The binder covered a patch of loops and adjoining strands on the ricin B lectin domain-containing protein of Laetiporus sulphureus 93-53, a surface that mixes a tyrosine and small nonpolar residues with polar and charged ones.

Target sequence: MAIESNTYTIQNAYTHGYITLANANEGTPLTAGSSDSDANAQWKVTVVGNARYKIESIKYSSKFANTGYPGQLQDVVVSKSNVQEFKIVETTTSGQYNIVLTNNDLFWGFDNGEIGTPVTLRQYPTDASNKWIFAKV

Starting 83-residue minibinder: ELEEAIEKLKKKYGRGGKKLYEFAEKLSEENAKIVLSVAIEADKEEDYTVFQGFEDYDEDSDPELAEELLEKAKERYEEYKKR

In silico complex, binder last:
Amino acid sequence: MAIESNTYTIQNAYTHGYITLANANEGTPLTAGSSDSDANAQWKVTVVGNARYKIESIKYSSKFANTGYPGQLQDVVVSKSNVQEFKIVETTTSGQYNIVLTNNDLFWGFDNGEIGTPVTLRQYPTDASNKWIFAKV
Amino acid sequence: ELEEAIEKLKKKYGRGGKKLYEFAEKLSEENAKIVLSVAIEADKEEDYTVFQGFEDYDEDSDPELAEELLEKAKERYEEYKKR
Repeated sequence: MAIESNTYTIQNAYTHGYITLANANEGTPLTAGSSDSDANAQWKVTVVGNARYKIESIKYSSKFANTGYPGQLQDVVVSKSNVQEFKIVETTTSGQYNIVLTNNDLFWGFDNGEIGTPVTLRQYPTDASNKWIFAKV
Repeated sequence: ELEEAIEKLKKKYGRGGKKLYEFAEKLSEENAKIVLSVAIEADKEEDYTVFQGFEDYDEDSDPELAEELLEKAKERYEEYKKR
């Protein structure tokens, strides 16, 4: 049930888009892509303790998912060289997970199914578009 | 001033900032200075993991957690001095 340290694709349970990173620049948004075979859709997810994880781009080493601390509703998840930890917690739907901030209840999600839509912080853990499927690469 | 900086960090970092300060209050003067110096520098460096590490600290927490937090703070203090 708990996500173990590994390399994953991270796919939205509702829109089916994959989380991708387009380049190595500081602050580039994490966005929806259609392919799970490109390294830009692959993430090294590492347990750091107590359901806390760091989420690092495979294609752009040392670029980590980051929202600022604390993040705010509707903030975009971006890539930065600075590490930020997130909780990954299984939902009531087996195999689907929320990715949530450690100090408030804001959840990664997509607003729509369009390619290129950014991952944003959203309010409800039960919203299907705030649920994610981690598939080992 | 130092007190104003601490209040700003407590407000900015919420529970993590508040718990870091509570932890420092229970330490020797020497160790408290280390932890607070680390907090100030971590804010400048946007090193959020320093504050995230304190989010689950409680005065009734396992003594091993307290020792780990202090050890990590000392390590980070030395790292920041080298910059």

The binder's fourth helix made most of the contacts, lying against target R52, Y69, V83 to E85, T102 and N103. All structures and binding outcomes here were computed, and none was measured experimentally. Each variant was built on and compared with the baseline, the best design up to that point. Edits always refer to binder residues.

## Variant 1: Y48W/F51Y

Y48W/F51Y changed two aromatics in helix 4: Y48 rested on target G68, Y69 and Q84, while F51 grazed target Y69. Predicted binding was essentially unchanged, and the baseline was kept. W48 had the same partners and Y51 packed against target Y69, with no evident net benefit.

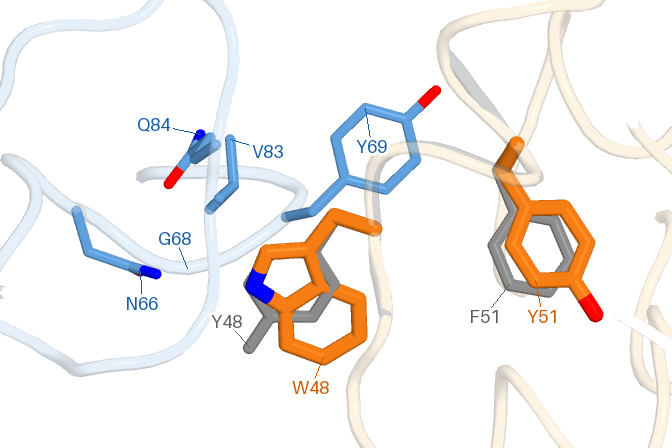
Y48W/F51Y near target G68, Y69 and Q84, with old side chains in gray, new ones in orange and target residues in blue. Here and below, any dashes link polar atoms that lie close in one sampled model; only those that persist from model to model count as bonds in the text.

## Variant 2: N31D

N31D added a negative charge in helix 3, at a position without lasting target contact. The modelled interaction stayed about as strong, and the edit was not retained. D31 also stayed off the target. A salt bridge between binder E46 and target K80 disappeared, suggesting that it contributed little.

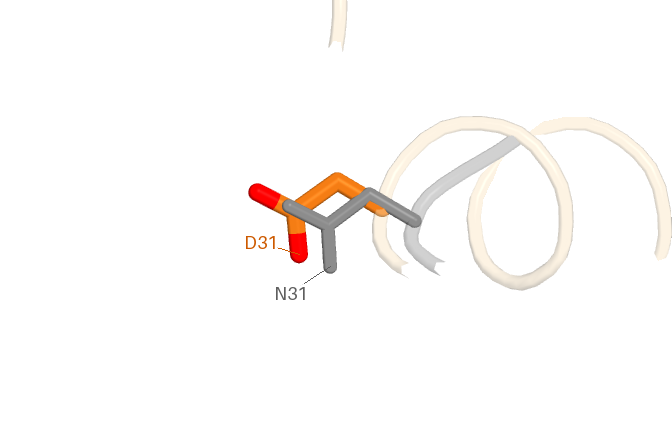
N31D, with no target residue close enough to draw.

## Variant 3: T49V/E55R

T49V/E55R altered two helix 4 residues. T49 lay against target V83 and E85. E55 formed a salt bridge with target R52, hydrogen-bonded to target Y69 and T102, and touched target N103. The variant was predicted to bind much more weakly and could not be placed reliably. Repulsion between R55 and target R52 was a plausible cause, although T49V may have contributed.

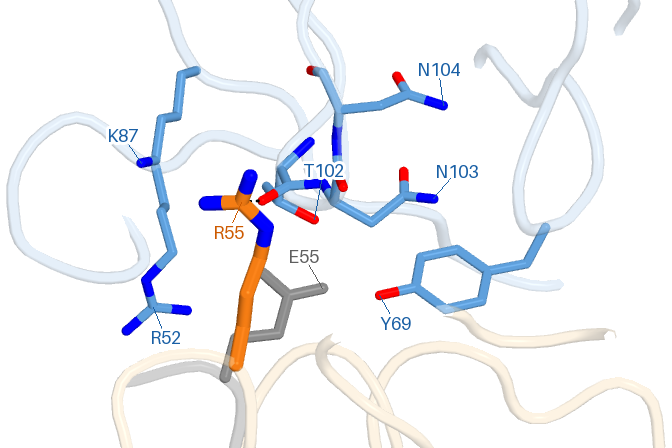
E55R near target R52, Y69, T102 and N103.

## Variant 4: Y48E/F51Y

Y48E/F51Y put a carboxylate where Y48 met target G68, Y69 and Q84, and added a hydroxyl to F51 beside target Y69. The modelled interaction became far weaker, with no dependable bound arrangement. Because variant 1 tolerated F51Y, the likelier cause was glutamate, whose charge is costly to bury against uncharged residues.

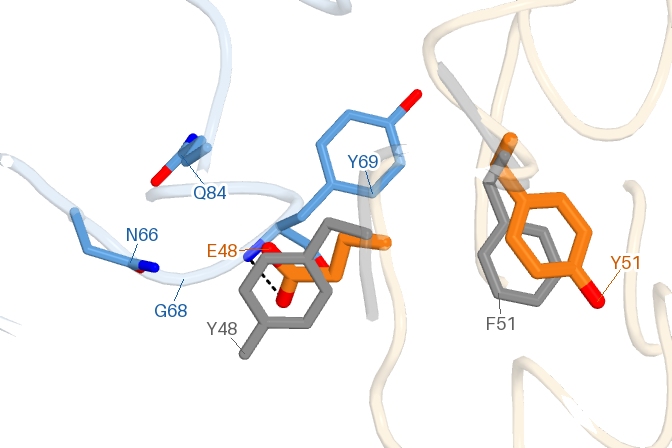
Y48E/F51Y near target N66, G68, Y69 and Q84.

## Variant 5: Y48R

Y48R replaced the same ring, on target G68, Y69 and Q84, with a long positive side chain. Predicted binding weakened, and the binder's placement was uncertain. Together with variant 4, this suggested that the site suited neither charge.

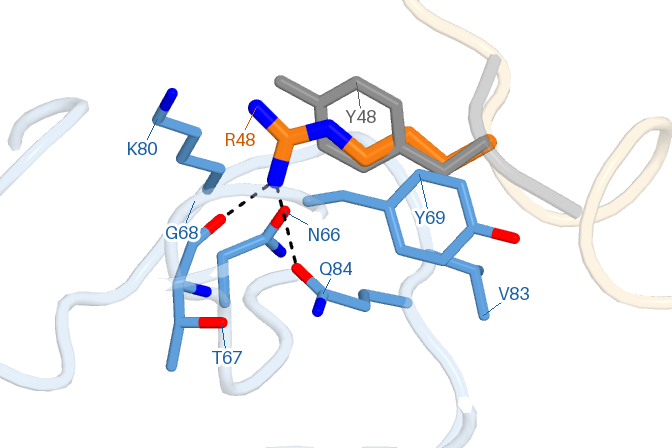
Y48R near target G68, Y69, K80 and Q84.

## Variant 6: E45M

E45M removed a charge from a helix 3 residue that only brushed target N82. The variant was predicted to bind about as well as the baseline and was set aside. Methionine made equally marginal contact, so this side chain probably mattered little.

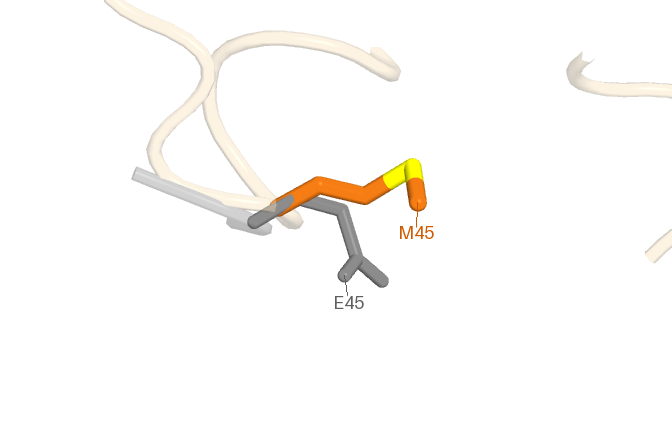
E45M, with no target residue near enough to show.

## Variant 7: Y48V

Y48V substituted a small, branched hydrophobic residue for the tyrosine on target G68, Y69 and Q84. The modelled interaction got stronger, and this variant became the baseline. V48 still packed against target Y69 and Q84 but not G68, and binder T49 lost contact with target E85. Valine kept the site uncharged, but the contacts did not explain the gain.

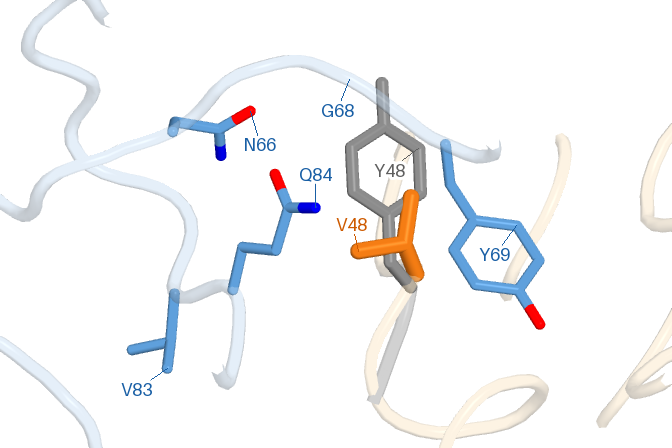
Y48V near target G68, Y69 and Q84.

## Variant 8: E55K/D56W

E55K/D56W replaced both acids that paired with target R52: E55, which also hydrogen-bonded to target Y69 and T102, and D56 in the following loop. Predicted binding fell sharply, and no reliable complex emerged. Losing both salt bridges while placing lysine near arginine was a likely reason, though the edits were not separated.

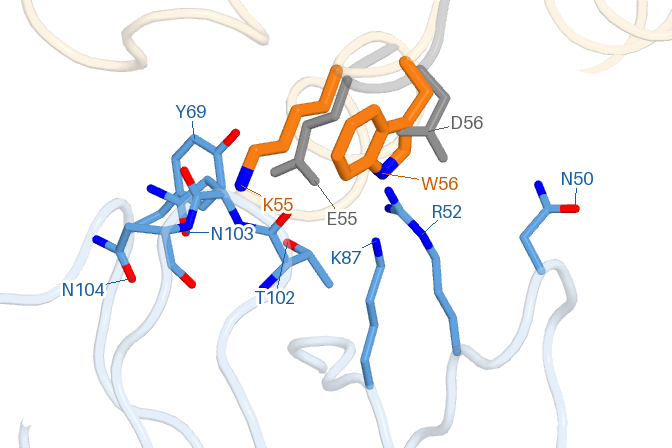
E55K/D56W laid onto the baseline pose, near target N50, R52, Y69 and T102.

## Variant 9: Q52M/D56Y

Q52M/D56Y changed D56, paired with target R52, and Q52 in helix 4. Q52 packed against target Y69 and E85 and hydrogen-bonded to target T102, the E85 backbone and, through its own backbone, R52. Binding was predicted to be much weaker, with the binder's position unresolved. Methionine lacks the amide's hydrogen-bonding groups and tyrosine lacks the acid's charge, so either loss could have been responsible.

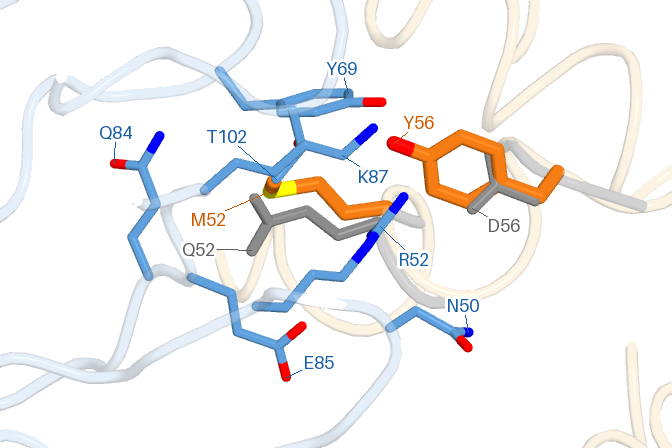
Q52M/D56Y laid onto the baseline pose, near target R52, Y69, E85 and T102.

## Variant 10: E45I/E55A

E45I/E55A made the residue skimming target N82 hydrophobic and truncated the glutamate engaging target R52, Y69, T102 and N103. The modelled interaction weakened greatly, leaving no trustworthy contacts to inspect. Since position 45 had accepted methionine, loss of the E55 network was the more probable cause.

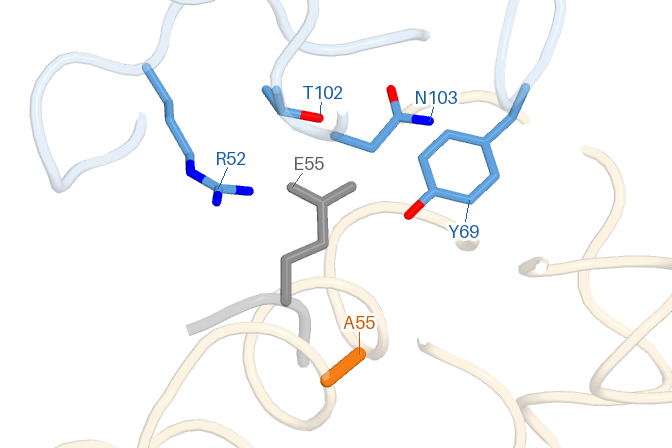
E55A laid onto the baseline pose, near target R52, Y69, T102 and N103.

## Variant 11: Y13R/F51Y

Y13R/F51Y edited two neighbours of target Y69: Y13 in helix 1 leaned on it, and F51 scarcely reached it. This variant was predicted to bind more tightly, and both edits joined Y48V in the baseline. Both new residues packed against target Y69, and R13 hydrogen-bonded to its backbone. Fuller engagement of that tyrosine may have outweighed a new close approach between binder R15 and the like-charged target R52. Neither edit was tested alone.

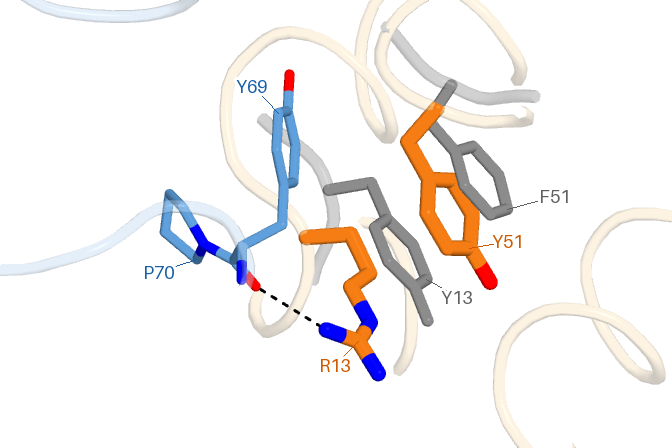
Y13R/F51Y near target Y69 and P70.

## Variant 12: R13V/V48A

R13V/V48A shortened both the arginine bonded to the target Y69 backbone and the valine resting on target Y69 and Q84. A large drop in predicted binding followed. A48 kept both partners, whereas V13 lost target Y69 and only grazed target P70. That pointed to position 13, although alanine's smaller surface may also have mattered.

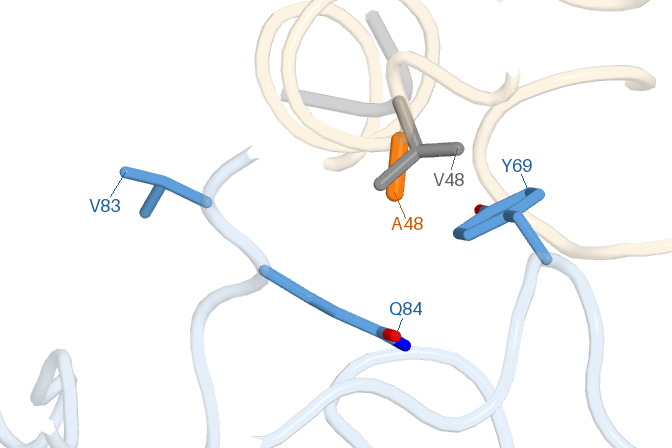
V48A near target Y69, V83 and Q84.

## Variant 13: T49M

T49M lengthened the helix 4 side chain that sat against target V83. The modelled interaction was far weaker, and the binder had no well-defined placement. This single edit suggested that the site had little room for a long side chain, or depended on threonine's shape or hydroxyl.

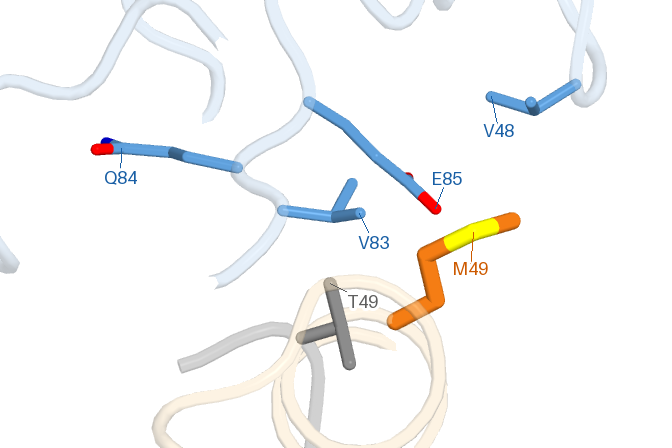
T49M laid onto the baseline pose, near target V83, Q84 and E85.

## Variant 14: N31D/V48W

N31D/V48W combined an edit away from the interface with enlargement of the valine on target Y69 and Q84. Tighter binding was predicted, and both edits entered the baseline. W48 packed against target G68, Y69 and Q84 and hydrogen-bonded to target N66, while D31 made no persistent contact.

N31D alone had been neutral, so the indole's broad face and hydrogen bond were the likelier source of the gain. Tryptophan had brought neither that bond nor a benefit in variant 1, suggesting that its value depended on the surrounding binder sequence.

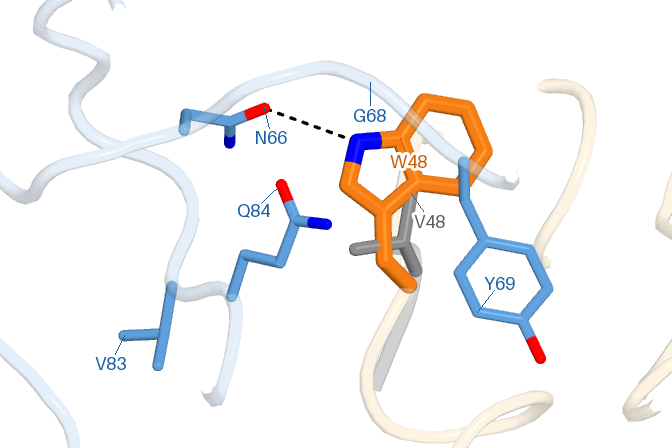
V48W near target N66, G68, Y69 and Q84.

## Variant 15: R13P/T49K

R13P/T49K replaced the arginine holding target Y69 and the threonine that now touched both target V83 and E85. The variant was predicted to bind far more weakly, and its docking was unreliable. Proline could not supply the arginine's hydrogen bond and may have distorted helix 1, while lysine, like methionine, may have been too long for position 49.

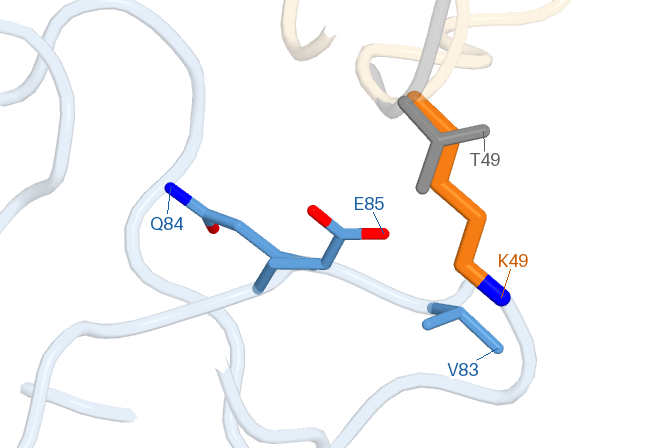
T49K laid onto the baseline pose, near target V83, Q84 and E85.

## Variant 16: R15W

R15W removed a helix 2 arginine that lay near the like-charged target R52, hydrogen-bonded to the target T102 backbone and touched target N103. The modelled interaction got much weaker, with no credible binding geometry. Any relief of repulsion was apparently outweighed by the lost hydrogen bond or the ring's bulk.

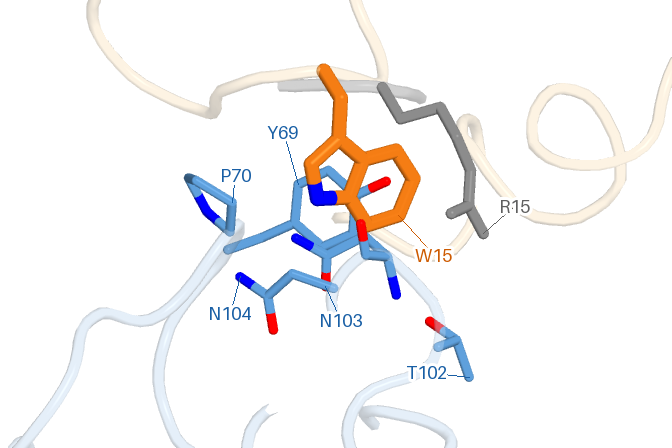
R15W laid onto the baseline pose, near target Y69, T102 and N103.

## Final design and target preferences

The best design was variant 14, carrying Y13R/N31D/Y48W/F51Y relative to the start. It was predicted to bind much more tightly than the starting design, with a confidently modelled interface.

Final sequence: ELEEAIEKLKKKRGRGGKKLYEFAEKLSEEDAKIVLSVAIEADKEEDWTVYQGFEDYDEDSDPELAEELLEKAKERYEEYKKR

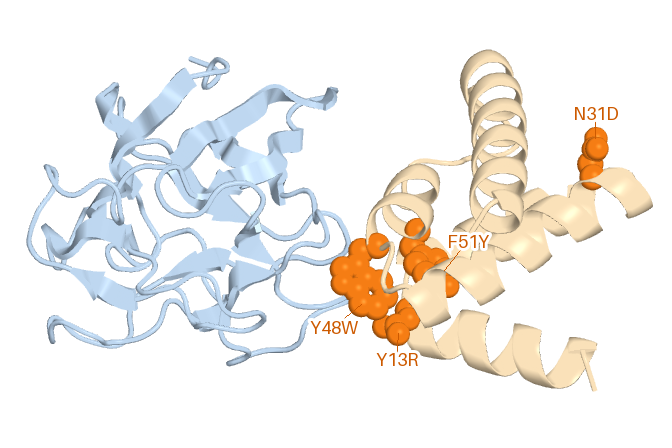
The final complex, with the target in pale blue, the binder in pale orange and side chains that differ from the start as orange spheres.

The predictions favored a binder that surrounded target Y69, using arginine at position 13 to reach its backbone, tyrosine at 51 and an uncharged, hydrophobic residue at 48. Valine served there, and tryptophan did better in the final context, where it also bonded to target N66.

They also favored keeping the binder's polar contacts: acids at 55 and 56 facing target R52, glutamine at 52 bridging target E85 and T102, and arginine at 15 reaching the target T102 backbone. Support for positions 13, 51, 52, 55 and 56 came only from paired edits. Binder position 49 was best left as a compact threonine, while 31 and 45 tolerated the single edits tried. The changes to avoid, by these predictions, were charge at 48, long side chains at 49, valine or proline at 13, tryptophan at 15, and removal or reversal of the negative charge opposite target R52.